The target is a UspA domain-containing protein from Actinomycetota.

Target sequence: MNERQSVSSISRPILIAYDGSDFAKAAVREAADLFRGIRKAVVVTVFEPFASIPFFGAAGLPVEQKTAEELLHALRAGAERTAAEGCELARDGGLDAEPAVLEGTPVWEGIVNAAEEHDADLLVIGSRGLSGIKHVVLGSVAAAVAQHSRRSVLICHQR

Starting minibinder sequence: MEKKEYDYLLKLDDGKPFKIKAIVEDGKIKTITMEDEDGNKILPYENKSAKEIYNRIIEKLEKQ

Predicted complex (target, then binder):
């Protein structure tokens, strides 16, 4: 009891959902403005896999329509480029950020799961708008994340 | 002369969401309020986590 050094607060990261949209870019800049020098961040892009690809196992597939594995690799690679873009934007704003990619269907569930995997205590998401009536202006992903997340959620909009 | 409006929706863990609304005119915060889902004004000092984010928003807006 009397031997305790000051208990270090382990700062859990914030998680920033990023899909490359202008709203997501604004959210990244907002997160940087609010948290640079204070919190680490993970910029996550979720991609949806194809549930079934009719060309898998079929003979004679064109080169650009190869196996489902090659198509999923291309989708993952695109998501990696998107996450890297968002991470670079966060870093330009002074935020200590790293990129992450996660496969998930639906996208909102992937975002919630990513926050759990990274032990983030705050999710930051951009929105088309917060004015007007109810959830109709939030966009389905942001609304679903706010509804289903057990971790804190900040949704940002600058008019 | 210049007016900017900022809206944030904040949900703390499993709590109900609330809005933080700020109006900035000529680089100064004109108003900043917290509202529940029904639009009723609420006090930021009753929740420590909300107070922390609220204060970070004020600090950010005052630096612009």
């Amino acid at each position: 009891m009397n031997e305790r050094q000051s208990v270090s607060s382990i700062s859990r990261p914030i998680l920033i959902a990023y899909d490359g949209s202008d709203f997501a870019k604004a959210a990244v800049r907002e997160a940087a403005d609010l948290f640079r020098g204070i919190r680490k961040a993970v910029v996550v892009t979720v991609f949806e896999p194809f549930a079934s690809i009719p060309f898998f196992g079929a003979a004679g597939l064109p080169v650009e329509q190869k196996t489902a594995e090659e198509l999923l690799h291309a989708l993952r690679a695109g998501a990696e480029r998107t996450a890297a873009e968002g991470c670079e934007l966060a870093r330009d704003g002074g935020l200590d950020a790293e990129p992450a990619v996660l496969e998930g269907t639906p996208v909102w569930e992937g975002i919630v799961n990513a926050a759990e995997e990274h032990d983030a205590d705050l999710l930051v998401i951009g929105s088309r708008g917060l004015s007007g009536i109810k959830h109709v202006v939030l966009g389905s992903v942001a609304a679903a994340v706010a509804q289903h997340s057990r971790r804190s959620v900040l949704i940002c909009h600058q008019r | 002369m210049e007016k900017k409006e900022y809206d944030y929706l904040l949900k703390l863990d499993d709590g109900k969401p609330f809005k933080i609304k700020a109006i900035v005119e000529d680089g100064k915060i004109k108003t900043i309020t917290m509202e529940d889902e029904d639009g009723n004004k609420i006090l930021p000092y009753e929740n420590k986590s909300a107070k922390e984010i609220y204060n970070r928003i004020i600090e950010k807006l005052e630096k612009q």

All structures and outcomes here are computed predictions, plausible but not checked by experiment.

## Candidate 1: position 14

Mutating D to W at position 14, in a binder loop, scores below the starting design, which remains the reference. D14 forms a salt bridge with target R150, whereas W14 finds no lasting partner, and neighbouring binder D13 loses a hydrogen bond to target S152. A bulky aromatic ring probably suits this polar spot less well than an acidic side chain.

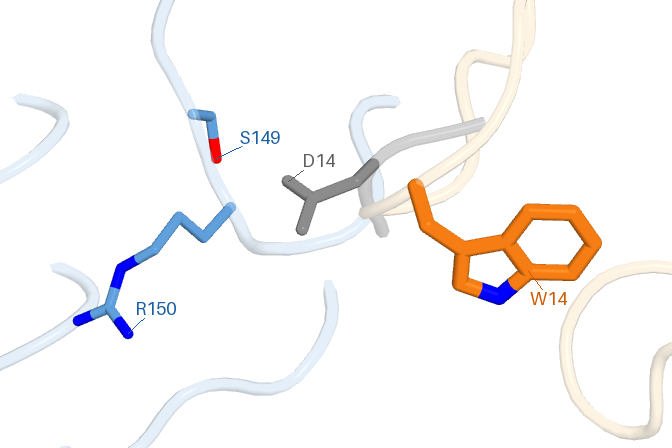
D to W at position 14 beside target S149 and R150, with the old side chain gray, the new one orange and target residues blue. In every panel, a dashed line is a polar contact in that particular model; some don't hold up in repeat predictions, and the text doesn't count them.

## Candidate 2: position 13

With D to L at position 13, in the same loop, the modelled interface deteriorates sharply. D13 hydrogen-bonds to target S152 through both backbone and side chain. Leucine is similar in size but has no polar tip, which may unsettle the loop. The mutant cannot be placed reliably on the target, so its contacts are unknown.

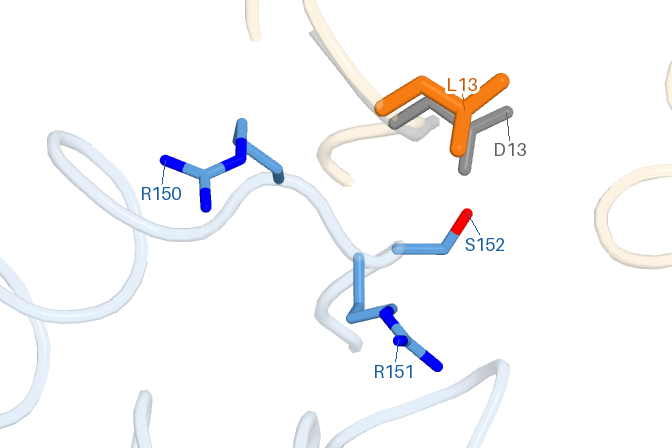
D to L at position 13, with target R150, R151 and S152.

## Candidate 3: position 45

Y to S at position 45, a loop site, scores level with the reference and is not kept. Neither side chain holds a contact with the target. The salt bridge from binder D14 to target R150 disappears at no apparent cost, suggesting that it is dispensable.

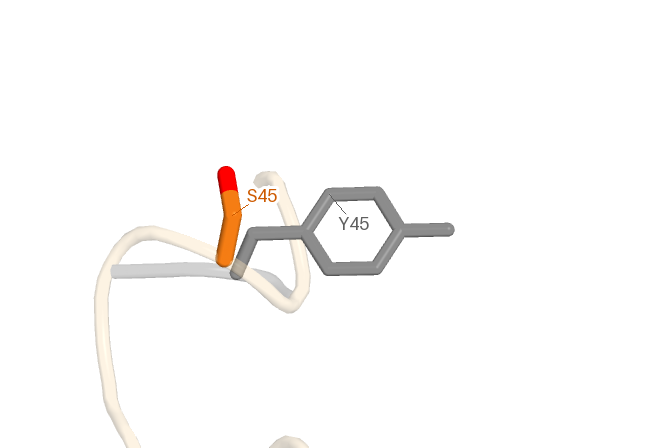
Y to S at position 45, with no target residue near enough to draw.

## Candidate 4: position 7

D to P at position 7, in the binder's first strand, scores far below the reference. D7 rests against target L130, forms a salt bridge with R159 and shares a backbone hydrogen bond with H157. With proline, no dependable binding arrangement emerges. Proline lacks an amide hydrogen and restricts the backbone, so it likely disrupts the pairing of binder and target strands.

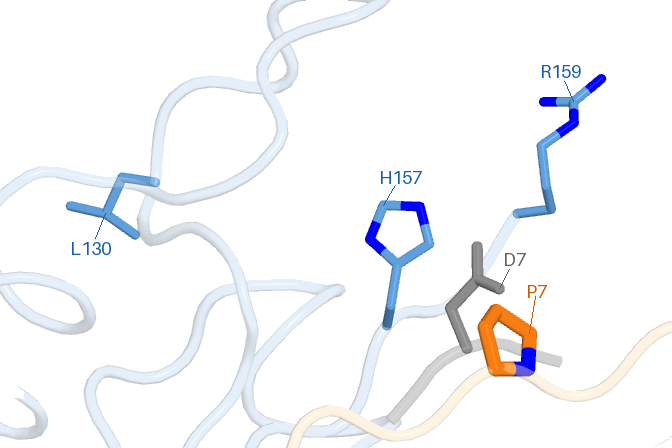
D to P at position 7, with target L130, H157 and R159.

## Candidate 5: position 60

The modelled interface deteriorates after K to N at position 60, in the binder's helix. Lysine lies along target E30, D33 and L34 and forms a salt bridge with E30. Asparagine retains only the contact with D33. This acidic stretch of target helix appears to favor a long side chain with a positive tip.

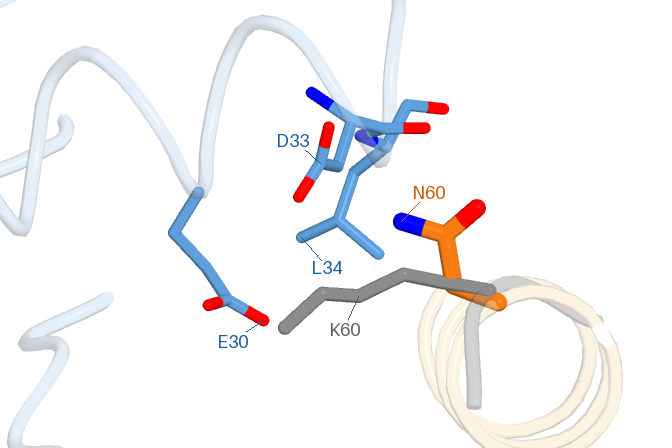
K to N at position 60, with target E30, D33 and L34.

## Candidate 6: position 14

Back in the loop, D to E at position 14 makes no appreciable difference, and the reference stands. Glutamate leans against target R150 without forming aspartate's salt bridge. Since either acid serves, tryptophan's poorer result probably reflects its bulk or nonpolar character more than the loss of that bridge.

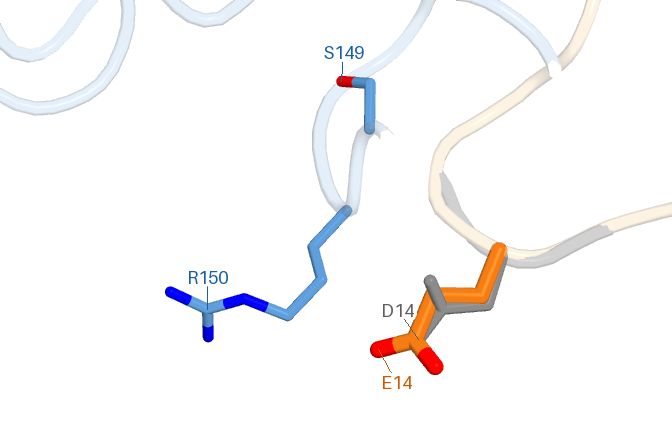
D to E at position 14, with target S149 and R150.

## Candidate 7: position 56

R to K at position 56, in the helix, scores below the reference. Arginine sits against target F35 and I38, while lysine only grazes L34 and I38. Binder D14 also loses its bridge to target R150. Both side chains are positive, so shape is the likelier explanation: arginine reaches farther, and its flat end can cover a nonpolar surface.

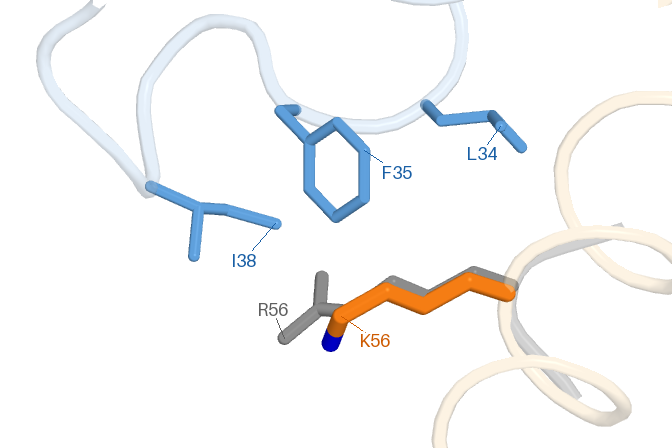
R to K at position 56, with target L34, F35 and I38.

## Candidate 8: position 49

With S to M at position 49, early in the helix, the modelled interface improves, and this candidate becomes the reference. Serine has no persistent partner, but methionine reaches target D121 and L122. Its long, flexible, nonpolar side chain plausibly gives the helix an extra anchor.

Other contacts shift too. Binder E52 gains a salt bridge with target R39, binder R56 meets target L34, and binder D13 meets target R151. In exchange, binder D7 loses its backbone hydrogen bond to target H157, binder Y8 leaves target C156, and binder D13 gives up its side-chain bond to target S152.

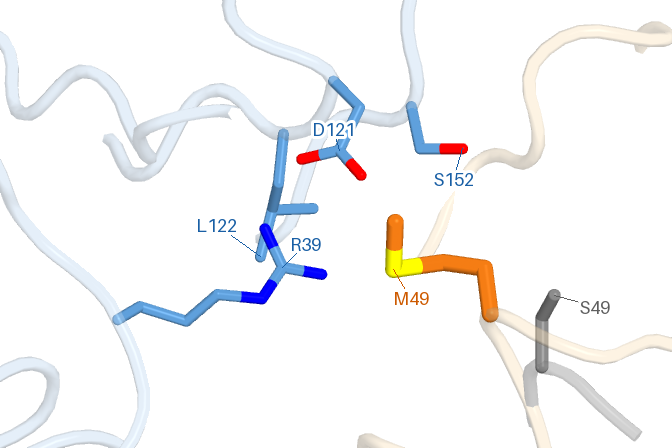
S to M at position 49, with target R39, D121, L122 and S152.

## Candidate 9: position 50

A to I at position 50, the next helix residue, scores about the same as the new reference and is set aside. Neither residue engages the target, although binder M49 picks up a contact with target S152. Adjacent helix residues point in different directions, so bulk that helps at one position need not help at the next.

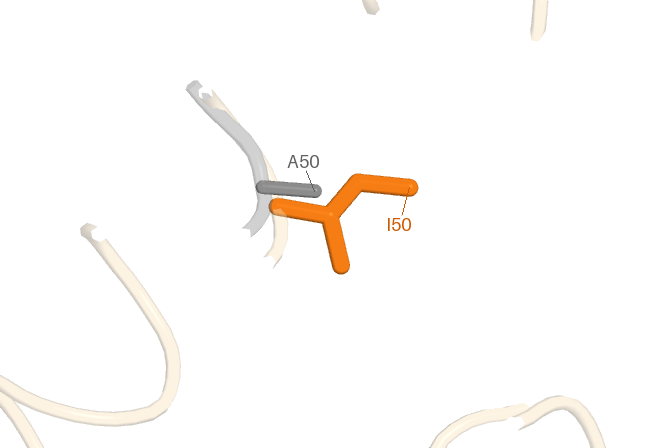
A to I at position 50, with no target residue within drawing range.

## Candidate 10: position 53

I to V at position 53, in the helix, scores above the reference and is carried forward alongside M49. Isoleucine touches target L122, whereas valine touches target L154. Both are branched and nonpolar, but valine is one carbon smaller, which may let the helix settle more snugly against the target's strands.

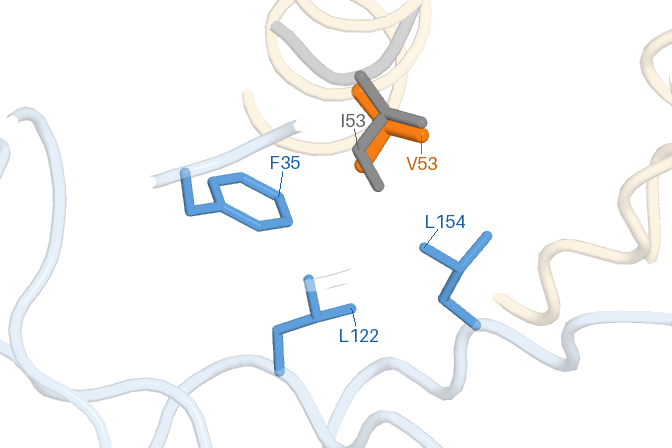
I to V at position 53, with target F35, L122 and L154.

## Candidate 11: position 58

After I to Y at position 58, the modelled interface holds steady, and the reference keeps its isoleucine. This helix position makes no sustained target contact with either residue, so the added ring and hydroxyl presumably have nothing to engage.

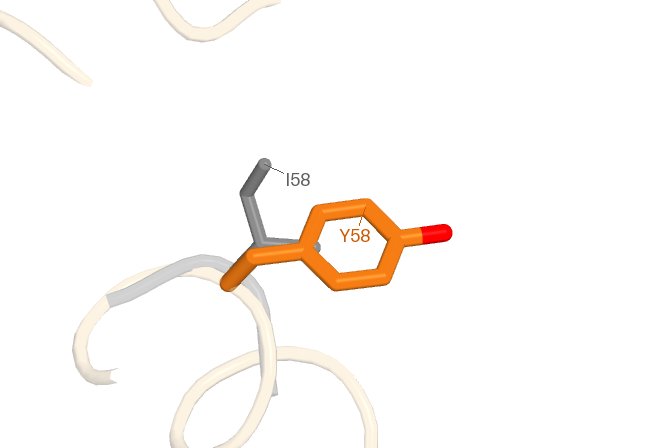
I to Y at position 58, with no target residue close enough to show.

## Candidate 12: position 5

E to D at position 5, in the first strand, scores on a par with the reference and is not adopted. E5 has a salt bridge and a backbone hydrogen bond with target R159 in the starting design, but only brushes it in the current reference. Aspartate does likewise, so length seems unimportant at this marginal contact.

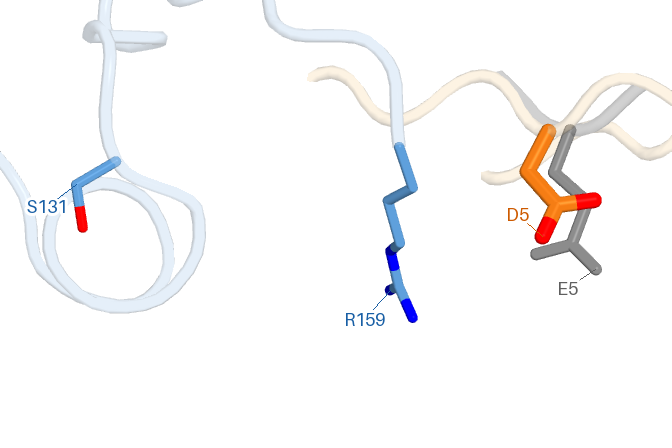
E to D at position 5, with target S131 and R159.

## Candidate 13: position 49

M to A at position 49 drops the design far below the reference. Methionine's packing against target D121 and L122 gives way to a glancing contact with target S152. Alanine is nonpolar and comfortable in helices, so the loss most likely comes from its short reach.

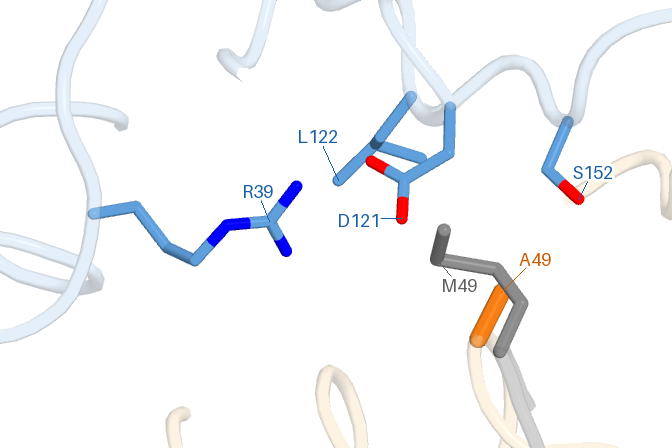
M to A at position 49, with target R39, D121, L122 and S152.

## Candidate 14: position 49

M to S at position 49 restores the starting residue, and the modelled interface deteriorates greatly. Serine hydrogen-bonds to target S152, which apparently cannot replace the packing against target D121 and L122. This candidate differs from the start only by V53, hinting that valine's benefit may depend on having methionine one helical turn away.

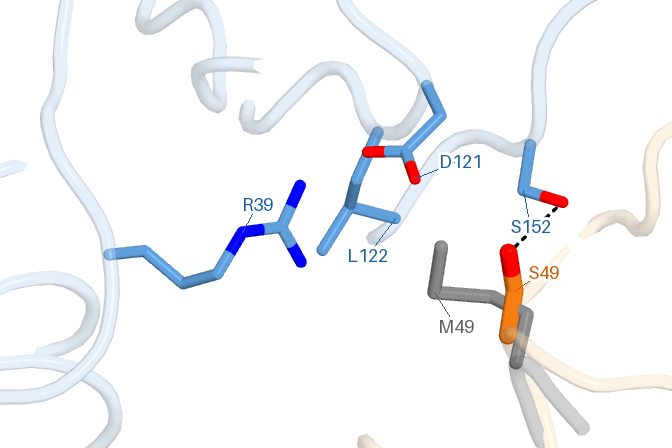
M to S at position 49, with target R39, D121, L122 and S152.

## Candidate 15: position 8

Y to N at position 8, in the first strand, scores below the reference. Tyrosine hydrogen-bonds to target E30 and lies against both E30 and L154. Asparagine keeps the hydrogen bond, touches target C156 and bonds to the backbone of target H157. Binder Y6 also engages target E30, and binder K60 gains a salt bridge with target D33. Yet neither position 8 nor binder V53 now touches target L154, and the new polar contacts seem not to repay that loss.

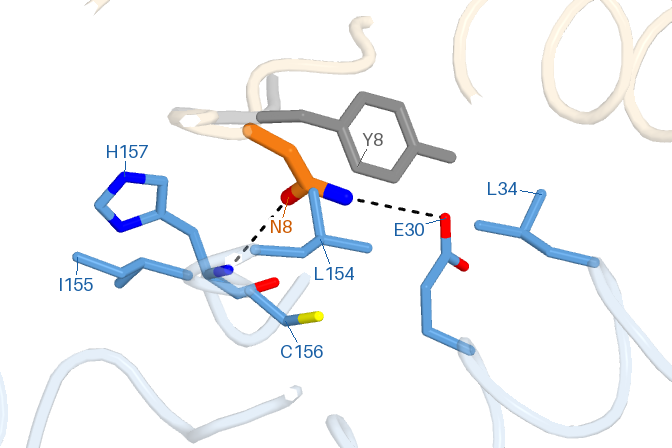
Y to N at position 8, with target residues including E30, L154, C156 and H157.

## Candidate 16: position 8

With Y to R at position 8, the modelled interface deteriorates severely. Arginine forms a salt bridge with target E30 and lies against E30, C156 and H157, while binder Y6 gains a hydrogen bond to E30. However, position 8 again loses target L154, and binder I57 loses target L34. Both replacements suggest that tyrosine's ring matters, though the contacts do not fully explain why arginine costs more.

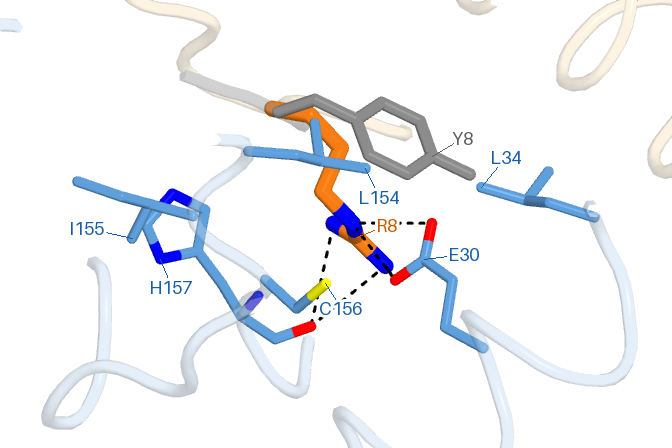
Y to R at position 8, with target residues including E30, L34, L154 and H157.

## What the predictions favor

The best design is candidate 10, combining S to M at position 49 with I to V at position 53. It scores far above the starting design, and its interface is predicted with confidence.

Final sequence: MEKKEYDYLLKLDDGKPFKIKAIVEDGKIKTITMEDEDGNKILPYENKMAKEVYNRIIEKLEKQ

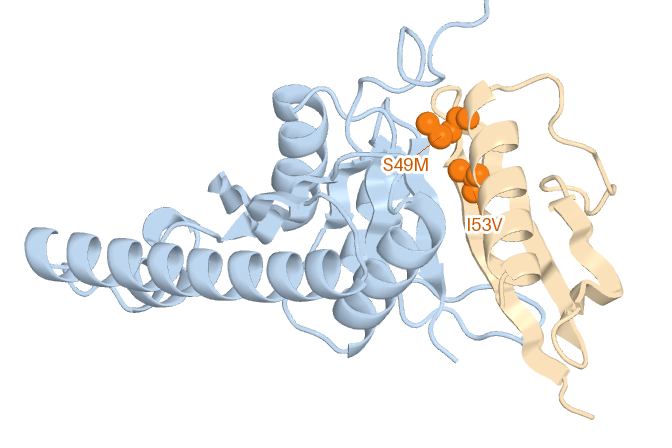
The final complex, with the target pale blue, the binder pale orange and the mutated side chains M49 and V53 as orange spheres.

The predictions favor a binder strand that pairs with the target's own, through backbone hydrogen bonds from binder L9 and K11 to target I155 and V153. Along it, they favor tyrosine at position 8, spanning target E30 and L154, and retain aspartate at position 7, facing target R159. The following loop does best with aspartate at position 13, beside target S152, and accepts either acid at position 14.

On the helix, the preferred residues are a long nonpolar methionine at position 49 against target D121 and L122, a compact valine at 53 against target L154, arginine at 56 across target L34, F35 and I38, and lysine at 60 reaching target E30.

The predictions argue against proline in the pairing strand, leucine at 13, tryptophan at 14, shorter side chains at 49, 56 or 60, and trading the ring at 8 for polar contacts. The mutations tried at positions 5, 45, 50 and 58, which have little or no target contact, bring no clear gain.